Biochemist: The target is the Enterococcus PTS lactose/cellobiose transporter subunit IIA: MSTEKIKALAFQISYVSDDASEEFRKGIESLRQKNLEKMIQHIKQGQEHLALARTLQTKLLQEDIDRLPYAINELHVVDNFCEASVLGRCGQYLLEVMEKQRMREVRRMKRRQRLEYRV

The starting nanobody, numbered sequentially, is: QVQLVESGGGLVQAGGSLRLSCAASGYTSNIRFSGWYRQAPGKERELVAGINLNIGEIYYADSVKGRFTISRDNAKNTVYLQMNSLKPEDTAVYYCAARLGGAPPKEYWGQGTQVTVSS

Folding the sequences together gives this model.
């Protein structure tokens, strides 16, 4: 891969990672609105962007070591990818917590309904 | 969904200047990347200049740094490539590209505009 293609790939990883981070932030913001459906959609969209970023990063890591100083000059690429990965993990964890809380509330409602009809 | 239309190509003498325009129409509010690619005969398409619209980060290929300037007019949904000090090596078909946020990630391309730089 040419040096210009390596630099273009680094830039692409950067903007795709920023797209993933933005979707994950929107997903987490949907939690404040108690809109689980929007949260699921945004987390899924973020994960798709992050998967593409990971694929591109794999291509970058296959390059010769003599080209790594050029890639290091694009340090924000690594930072942007790490930010997206952390936000994605947090978003997924929060989604799992919310799903468990919803299941507890559903079980609590069903138990209350059964007690009401026994009387 | 998004349509991109390039203009401003043509024949120019070495050392001359051209300004390419890329007008976007349709669902333009979620464009997260705008850029210019070029393809010379027998060569692969390459990214010449790009804007990460999330954070305003700008990329230039090394072969065009200091000579080309990418800019955007948000009111007109138009991206420009100012090309100065043109060389015969810049001869190519120039393509406007945009990437929308959201899922699935989708790239849109213009039809291309020919730039020919005579010696």
């Amino acid at each position: 891969m040419s040096t210009e293609k390596i630099k273009a790939l680094a830039f692409q990883i950067s903007y795709v990672s920023d797209d993933a981070s933005e979707e994950f932030r929107k997903g987490i913001e949907s939690l404040r609105q108690k809109n689980l459906e929007k949260m699921i959609q945004h987390i899924k969209q973020g994960q798709e962007h992050l998967a593409l970023a990971r694929t591109l990063q794999t291509k970058l890591l296959q390059e010769d070591i003599d080209r790594l100083p050029y890639a290091i000059n694009e340090l924000h690429v690594v930072d942007n990818f790490c930010e997206a990965s952390v936000l994605g993990r947090c978003g997924q964890y929060l989604l799992e917590v919310m799903e468990k809380q919803r299941m507890r509330e559903v079980r609590r409602m069903k138990r209350r309904q059964r007690l009401e009809y026994r009387v | 969904q998004v349509q991109l239309v390039e203009s401003g190509g043509g024949l120019v003498q070495a050392g001359g200047s051209l300004r390419l325009s890329c007008a976007a129409s349709g669902y333009t509010s979620n464009i997260r990347f705008s850029g210019w690619y070029r393809q010379a005969p027998g060569k692969e398409r390459e990214l010449v200049a790009g804007i990460n619209l999330n954070i305003g980060e700008i990329y230039y290929a090394d072969s065009v740094k200091g000579r080309f300037t990418i800019s955007r007019d948000n009111a007109k949904n138009t991206v420009y490539l100012q090309m100065n000090s043109l060389k015969p090596e810049d001869t190519a078909v120039y393509y406007c590209a945009a990437r929308l946020g959201g899922a699935p990630p989708k790239e849109y391309w213009g039809q291309g505009t020919q730039v020919t730089v005579s010696s």

Structural biologist: All structures and binding outcomes here are model predictions, so experiments might show something different.

Biochemist: Is the variant with L to V at position 53 predicted to bind better?

Structural biologist: No, worse. This CDR2 leucine has no steady target contact, so contacts don't explain why the variant cannot be placed reliably.

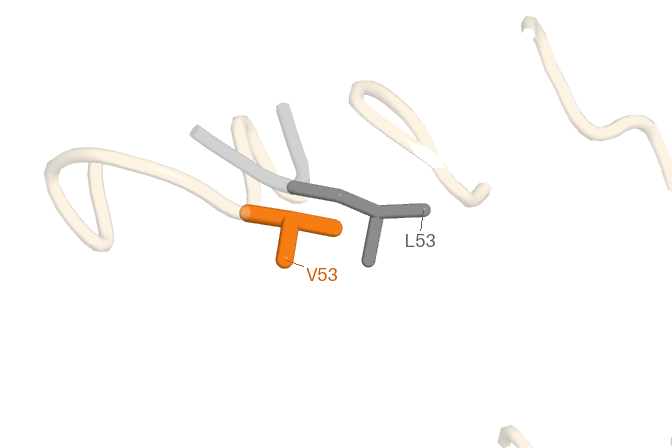
L to V at position 53, with the old side chain gray and the new orange; target residues, blue in these close-ups, are too distant to appear. These views use one predicted model apiece and draw its polar contacts as dashes; the text goes by what most predictions agree on, which may be fewer bonds.

Biochemist: Does G to K at position 101 hurt binding?

Structural biologist: Yes, it is predicted to. This CDR3 glycine only grazes target H49, and with lysine no clear binding mode emerges.

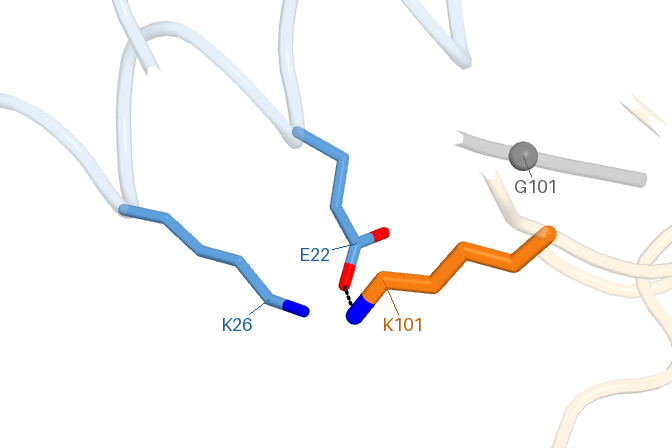
G to K at position 101, with target E22 and K26.

Biochemist: Are R to Q at position 32, F to A at 33, G to V at 101 and A to P at 103 together harmful or helpful?

Structural biologist: Harmful, the predictions suggest, and the pose becomes uncertain. CDR1 gives up R32's salt bridge to target D19 and F33's ring against target F11 and Y15, but the CDR3 substitutions could also be responsible.

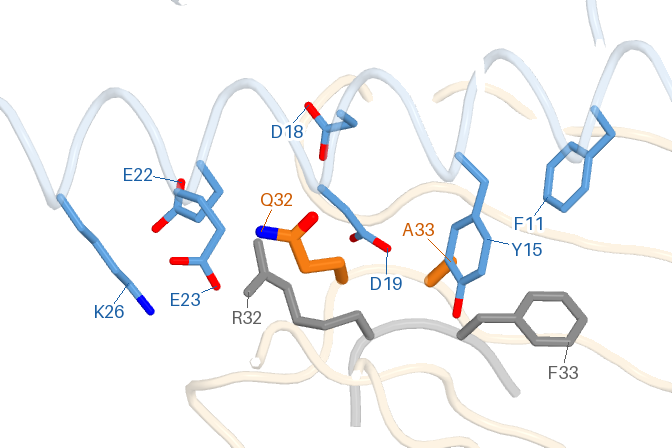
The substitutions at 32 and 33, with target F11, Y15, D19 and E22.

Biochemist: Characterise the outcome of Y to D at position 59.

Structural biologist: Impaired predicted binding, without a dependable pose. The CDR2 tyrosine lies against target K7, A8 and F11, a largely nonpolar patch that probably suits a short, charged group poorly.

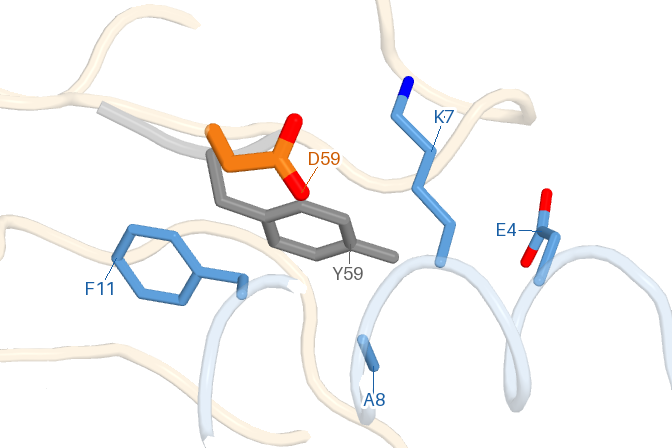
Y to D at position 59, overlaid on the earlier pose, with target K7, A8 and F11.

Biochemist: Is binding predicted to improve with R to V at position 32, G to P at 101, G to A at 102 and A to T at 103?

Structural biologist: No, it worsens, and placement is unreliable. The salt bridge to target D19 goes again, and replacing both glycines may restrict CDR3, whose G102 backbone hydrogen-bonds to target E23 and H49 in the baseline. These effects can't be separated.

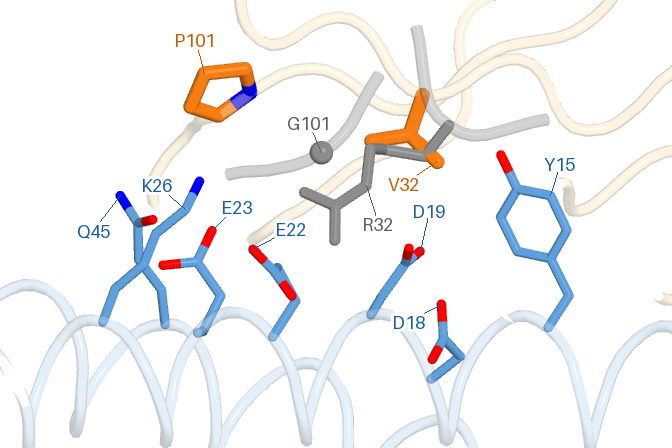
The substitutions at 32 and 101, with target D19, E22 and E23.

Biochemist: Does Y to S at position 59 hurt?

Structural biologist: Yes, predicted binding falls, with no settled pose. Serine is neutral, so lost nonpolar bulk against target F11 could explain both this and the aspartate result.

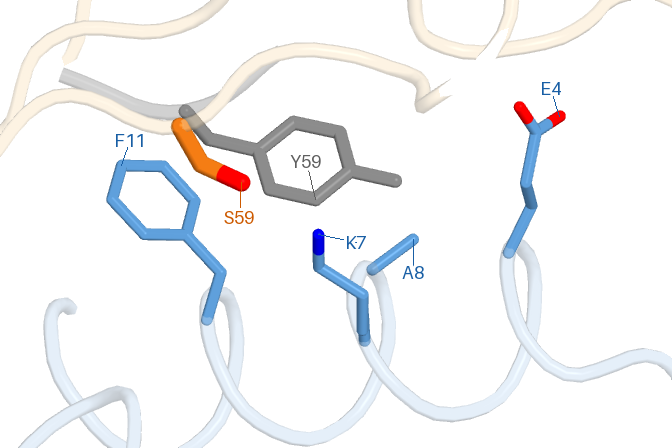
Y to S at position 59, with target K7, A8 and F11.

Biochemist: Are F to G at position 33, N to D at 54, E to Q at 57 and Y to D at 59 harmful or helpful?

Structural biologist: Harmful in the prediction, with no trustworthy pose. Two rings covering target F11 disappear, and binder position 54 turns acidic beside target D18 and D19. Aspartate at 59 is unfavorable alone, so the others are hard to judge.

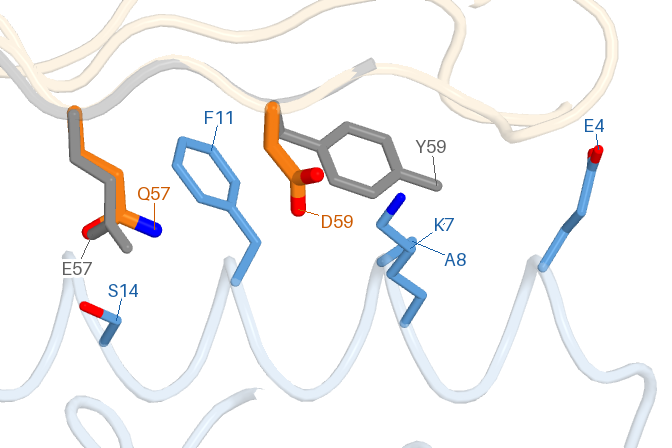
The substitutions at 57 and 59, overlaid on the earlier pose, with target K7, F11 and S14.

Biochemist: Characterise the outcome of N to S at position 52.

Structural biologist: Improved predicted binding, making this the baseline. Serine keeps the packing against target F11 and Y15 but drops the hydrogen bond to D18. Binder N54 now hydrogen-bonds to the target's Y15 backbone, and binder I55 meets target S14 and Y15. The smaller residue may let CDR2 settle against the helix, although binder R32 and E57 lose some contacts.

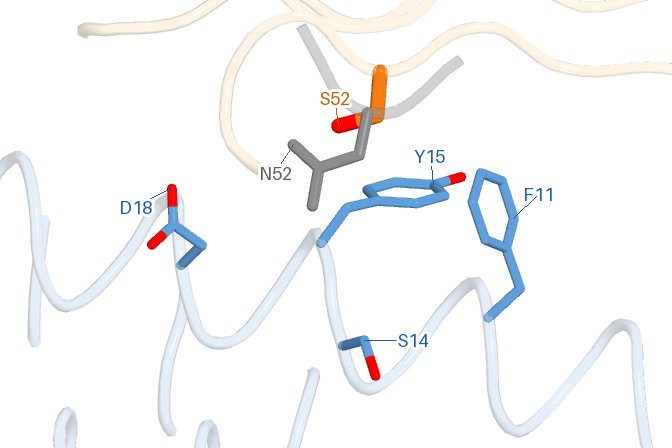
N to S at position 52, with target F11, Y15 and D18.

Biochemist: On this baseline, is G to K at position 101 predicted to bind better?

Structural biologist: No, far worse. The glycine now brushes target E23, a plausible partner for lysine, yet the variant has no convincing pose to explain the drop.

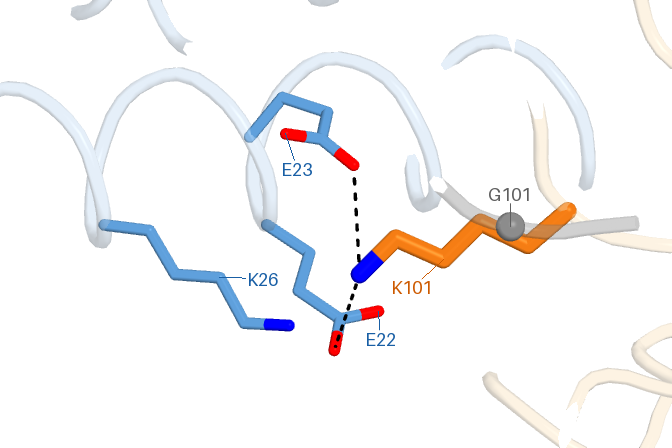
G to K at position 101, with target E22, E23 and K26.

Biochemist: Does combining N to R at position 54, Y to L at 59, R to A at 99 and G to K at 101 hurt?

Structural biologist: No, predicted binding improves greatly, and all four enter the baseline. The pose shifts. Binder R54 trades asparagine's hydrogen bonds for salt bridges to target D18 and E22, while binder K101 pairs with target E23. Binder L59 keeps nonpolar contact with target K7 and F11, and A99 gives up arginine's bonds to target D19 and H49.

Positive charge plausibly suits this acidic stretch, but no substitution earns the credit alone. Since lysine at 101 is unfavorable by itself, its value seems to depend on its companions.

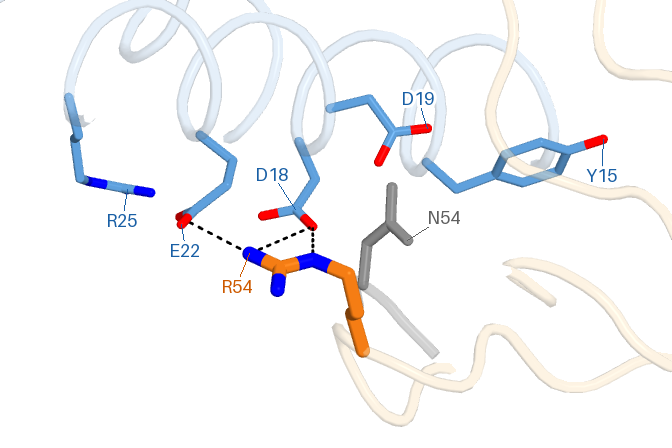
N to R at position 54, with target D18, E22 and R25.

Biochemist: Is P to L at position 105 harmful or helpful?

Structural biologist: Very harmful, by prediction. The CDR3 proline rests on target Y15 and V16, whereas leucine only skims Q12 and binder P104 takes over that patch. Binder E44 also loses its salt bridge to target K5. The bulkier residue may force the loop to rearrange.

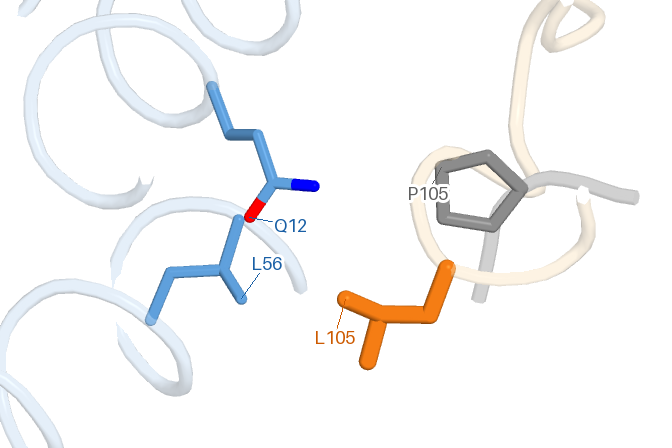
P to L at position 105, with the old binder overlaid on the new pose and target Q12 and L56.

Biochemist: Characterise the outcome of E to R at position 57.

Structural biologist: Improved predicted binding, so it joins the baseline. Glutamate hydrogen-bonds to target S14 and the H76 backbone. Arginine stays against target L75 and H76 and adds a salt bridge to E74, which binder K65 relinquishes. Charge matching probably helps, as may binder L47's new packing on target K7 and F11.

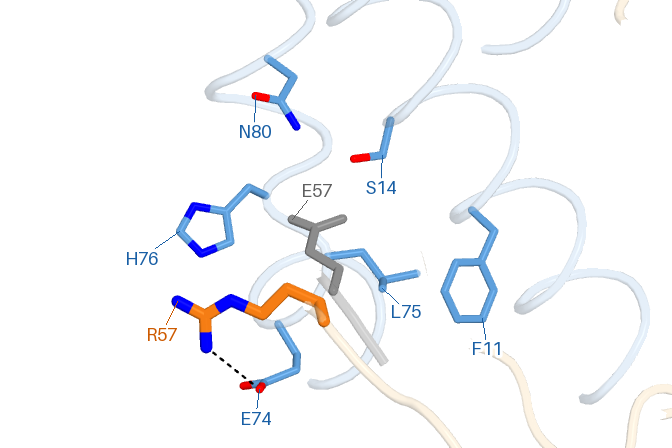
E to R at position 57, with target E74, L75 and H76.

Biochemist: Is K to H at position 101 predicted to bind better?

Structural biologist: No, far worse. Histidine hydrogen-bonds to target E23 and H49, but the salt bridge to E23 goes, as does binder L47's packing on target K7 and F11. This pose seems to need a full positive charge there.

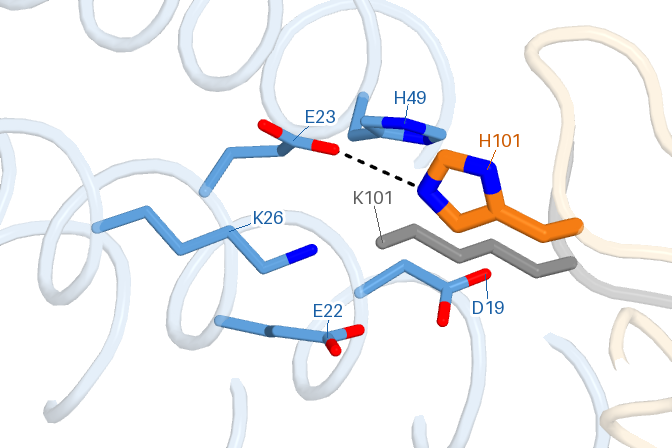
K to H at position 101, with target D19, E23 and H49.

Biochemist: Does P to G at position 105 hurt?

Structural biologist: No, predicted binding is essentially unchanged, and the baseline keeps proline. Like leucine, glycine loses the packing on target Y15 and V16 and the distant salt bridge to target K5. Those losses alone therefore don't explain leucine's result; its bulk is a likelier cause.

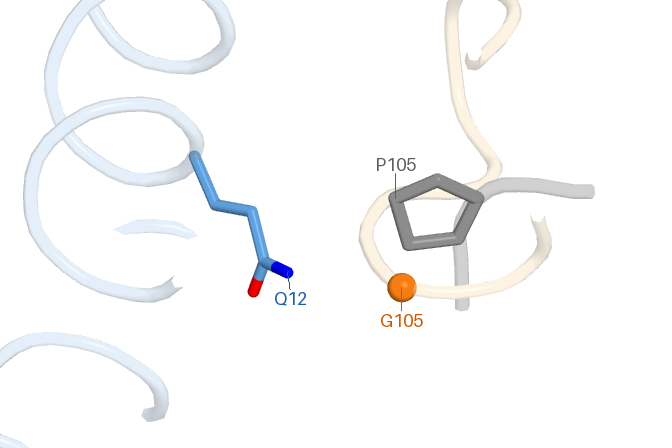
P to G at position 105, with the old binder overlaid on the new pose and target Q12.

Biochemist: Is I to T at position 55 harmful or helpful?

Structural biologist: Very harmful, the model suggests. Isoleucine fits against target S14, Y15 and D18, while the smaller, polar threonine scarcely reaches D18. Binder L47 also loses contact with target K7 and F11. Nonpolar packing at 55 probably helps seat the binder.

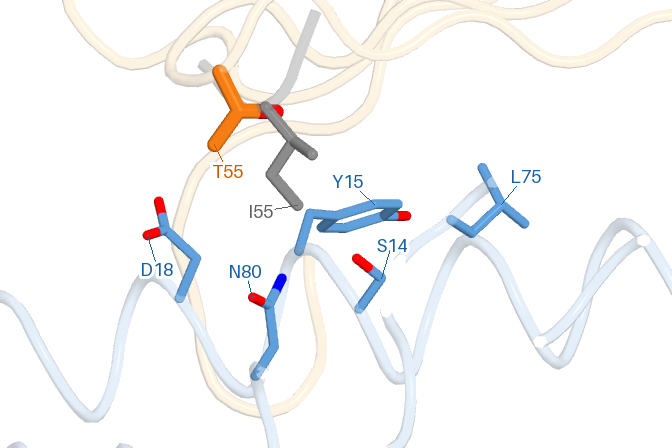
I to T at position 55, with target S14, Y15 and D18.

Biochemist: Characterise the outcome of R to N at position 32, R to K at 54, R to Y at 57 and I to Y at 58.

Structural biologist: Severely impaired predicted binding, with no reliable placement. The replaced arginines form salt bridges to target D18, D19, E22 and E74, and only position 54 stays positive. Binder I58 is marginal to the interface. Lost charge pairing is plausible, but no single cause is isolated.

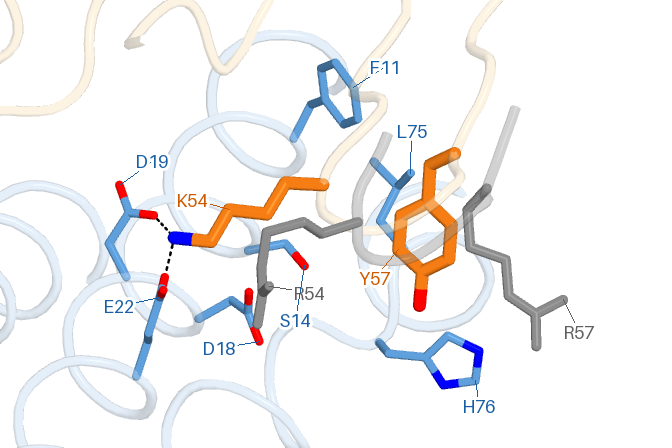
The substitutions at 54 and 57, with target D18, E22, L75 and H76.

Biochemist: Is I to W at position 55 predicted to bind better?

Structural biologist: No, worse. Tryptophan hydrogen-bonds to target D18, and binder R54 gains a salt bridge to target D19, but the packing on S14 and Y15 is lost, as with threonine. Shape seems to matter more here than added polar bonds.

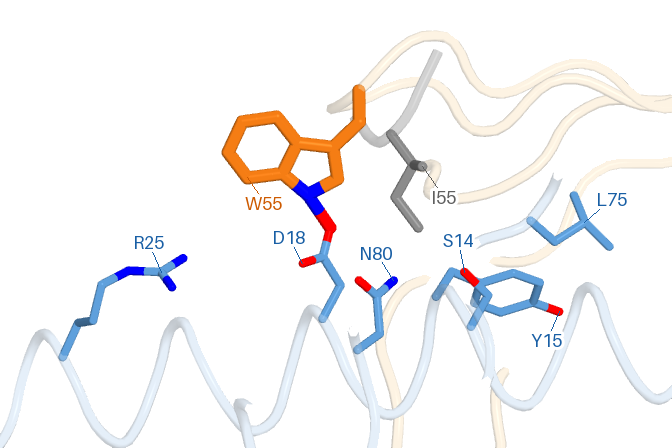
I to W at position 55, with target S14, Y15 and D18.

Biochemist: Which design comes out best?

Structural biologist: The baseline with S52, R54, R57, L59, A99 and K101, which has a confidently modelled interface and is predicted to bind far better than the start: QVQLVESGGGLVQAGGSLRLSCAASGYTSNIRFSGWYRQAPGKERELVAGISLRIGRILYADSVKGRFTISRDNAKNTVYLQMNSLKPEDTAVYYCAAALKGAPPKEYWGQGTQVTVSS

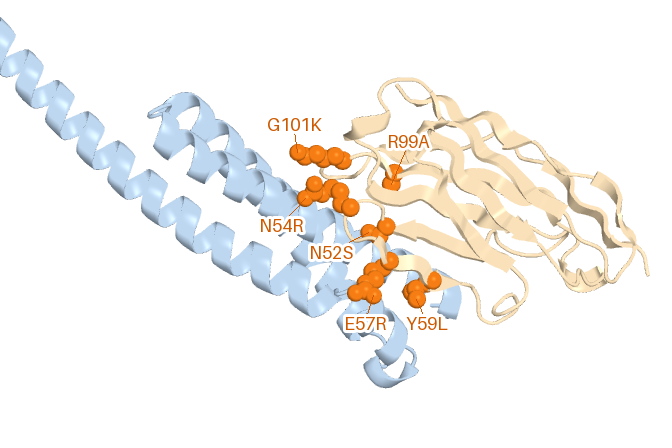
The final complex, with the target pale blue, the binder pale orange and the changed side chains as orange spheres.

Biochemist: What does this target want from a binder?

Structural biologist: The predictions favor nonpolar cover for target F11 and Y15, supplied by binder F33, L47, I55 and L59, with a small serine at 52. Around that core they favor positive side chains: binder R32 against target D19, R54 against D18 and E22, R57 against E74, and K101 against E23. Lysine at 101 is favored only after the joint change with positions 54, 59 and 99.

They disfavor small polar residues at binder position 59, threonine or tryptophan at 55, histidine at 101, leucine at 105, valine at 53, and combinations that remove the arginines or F33.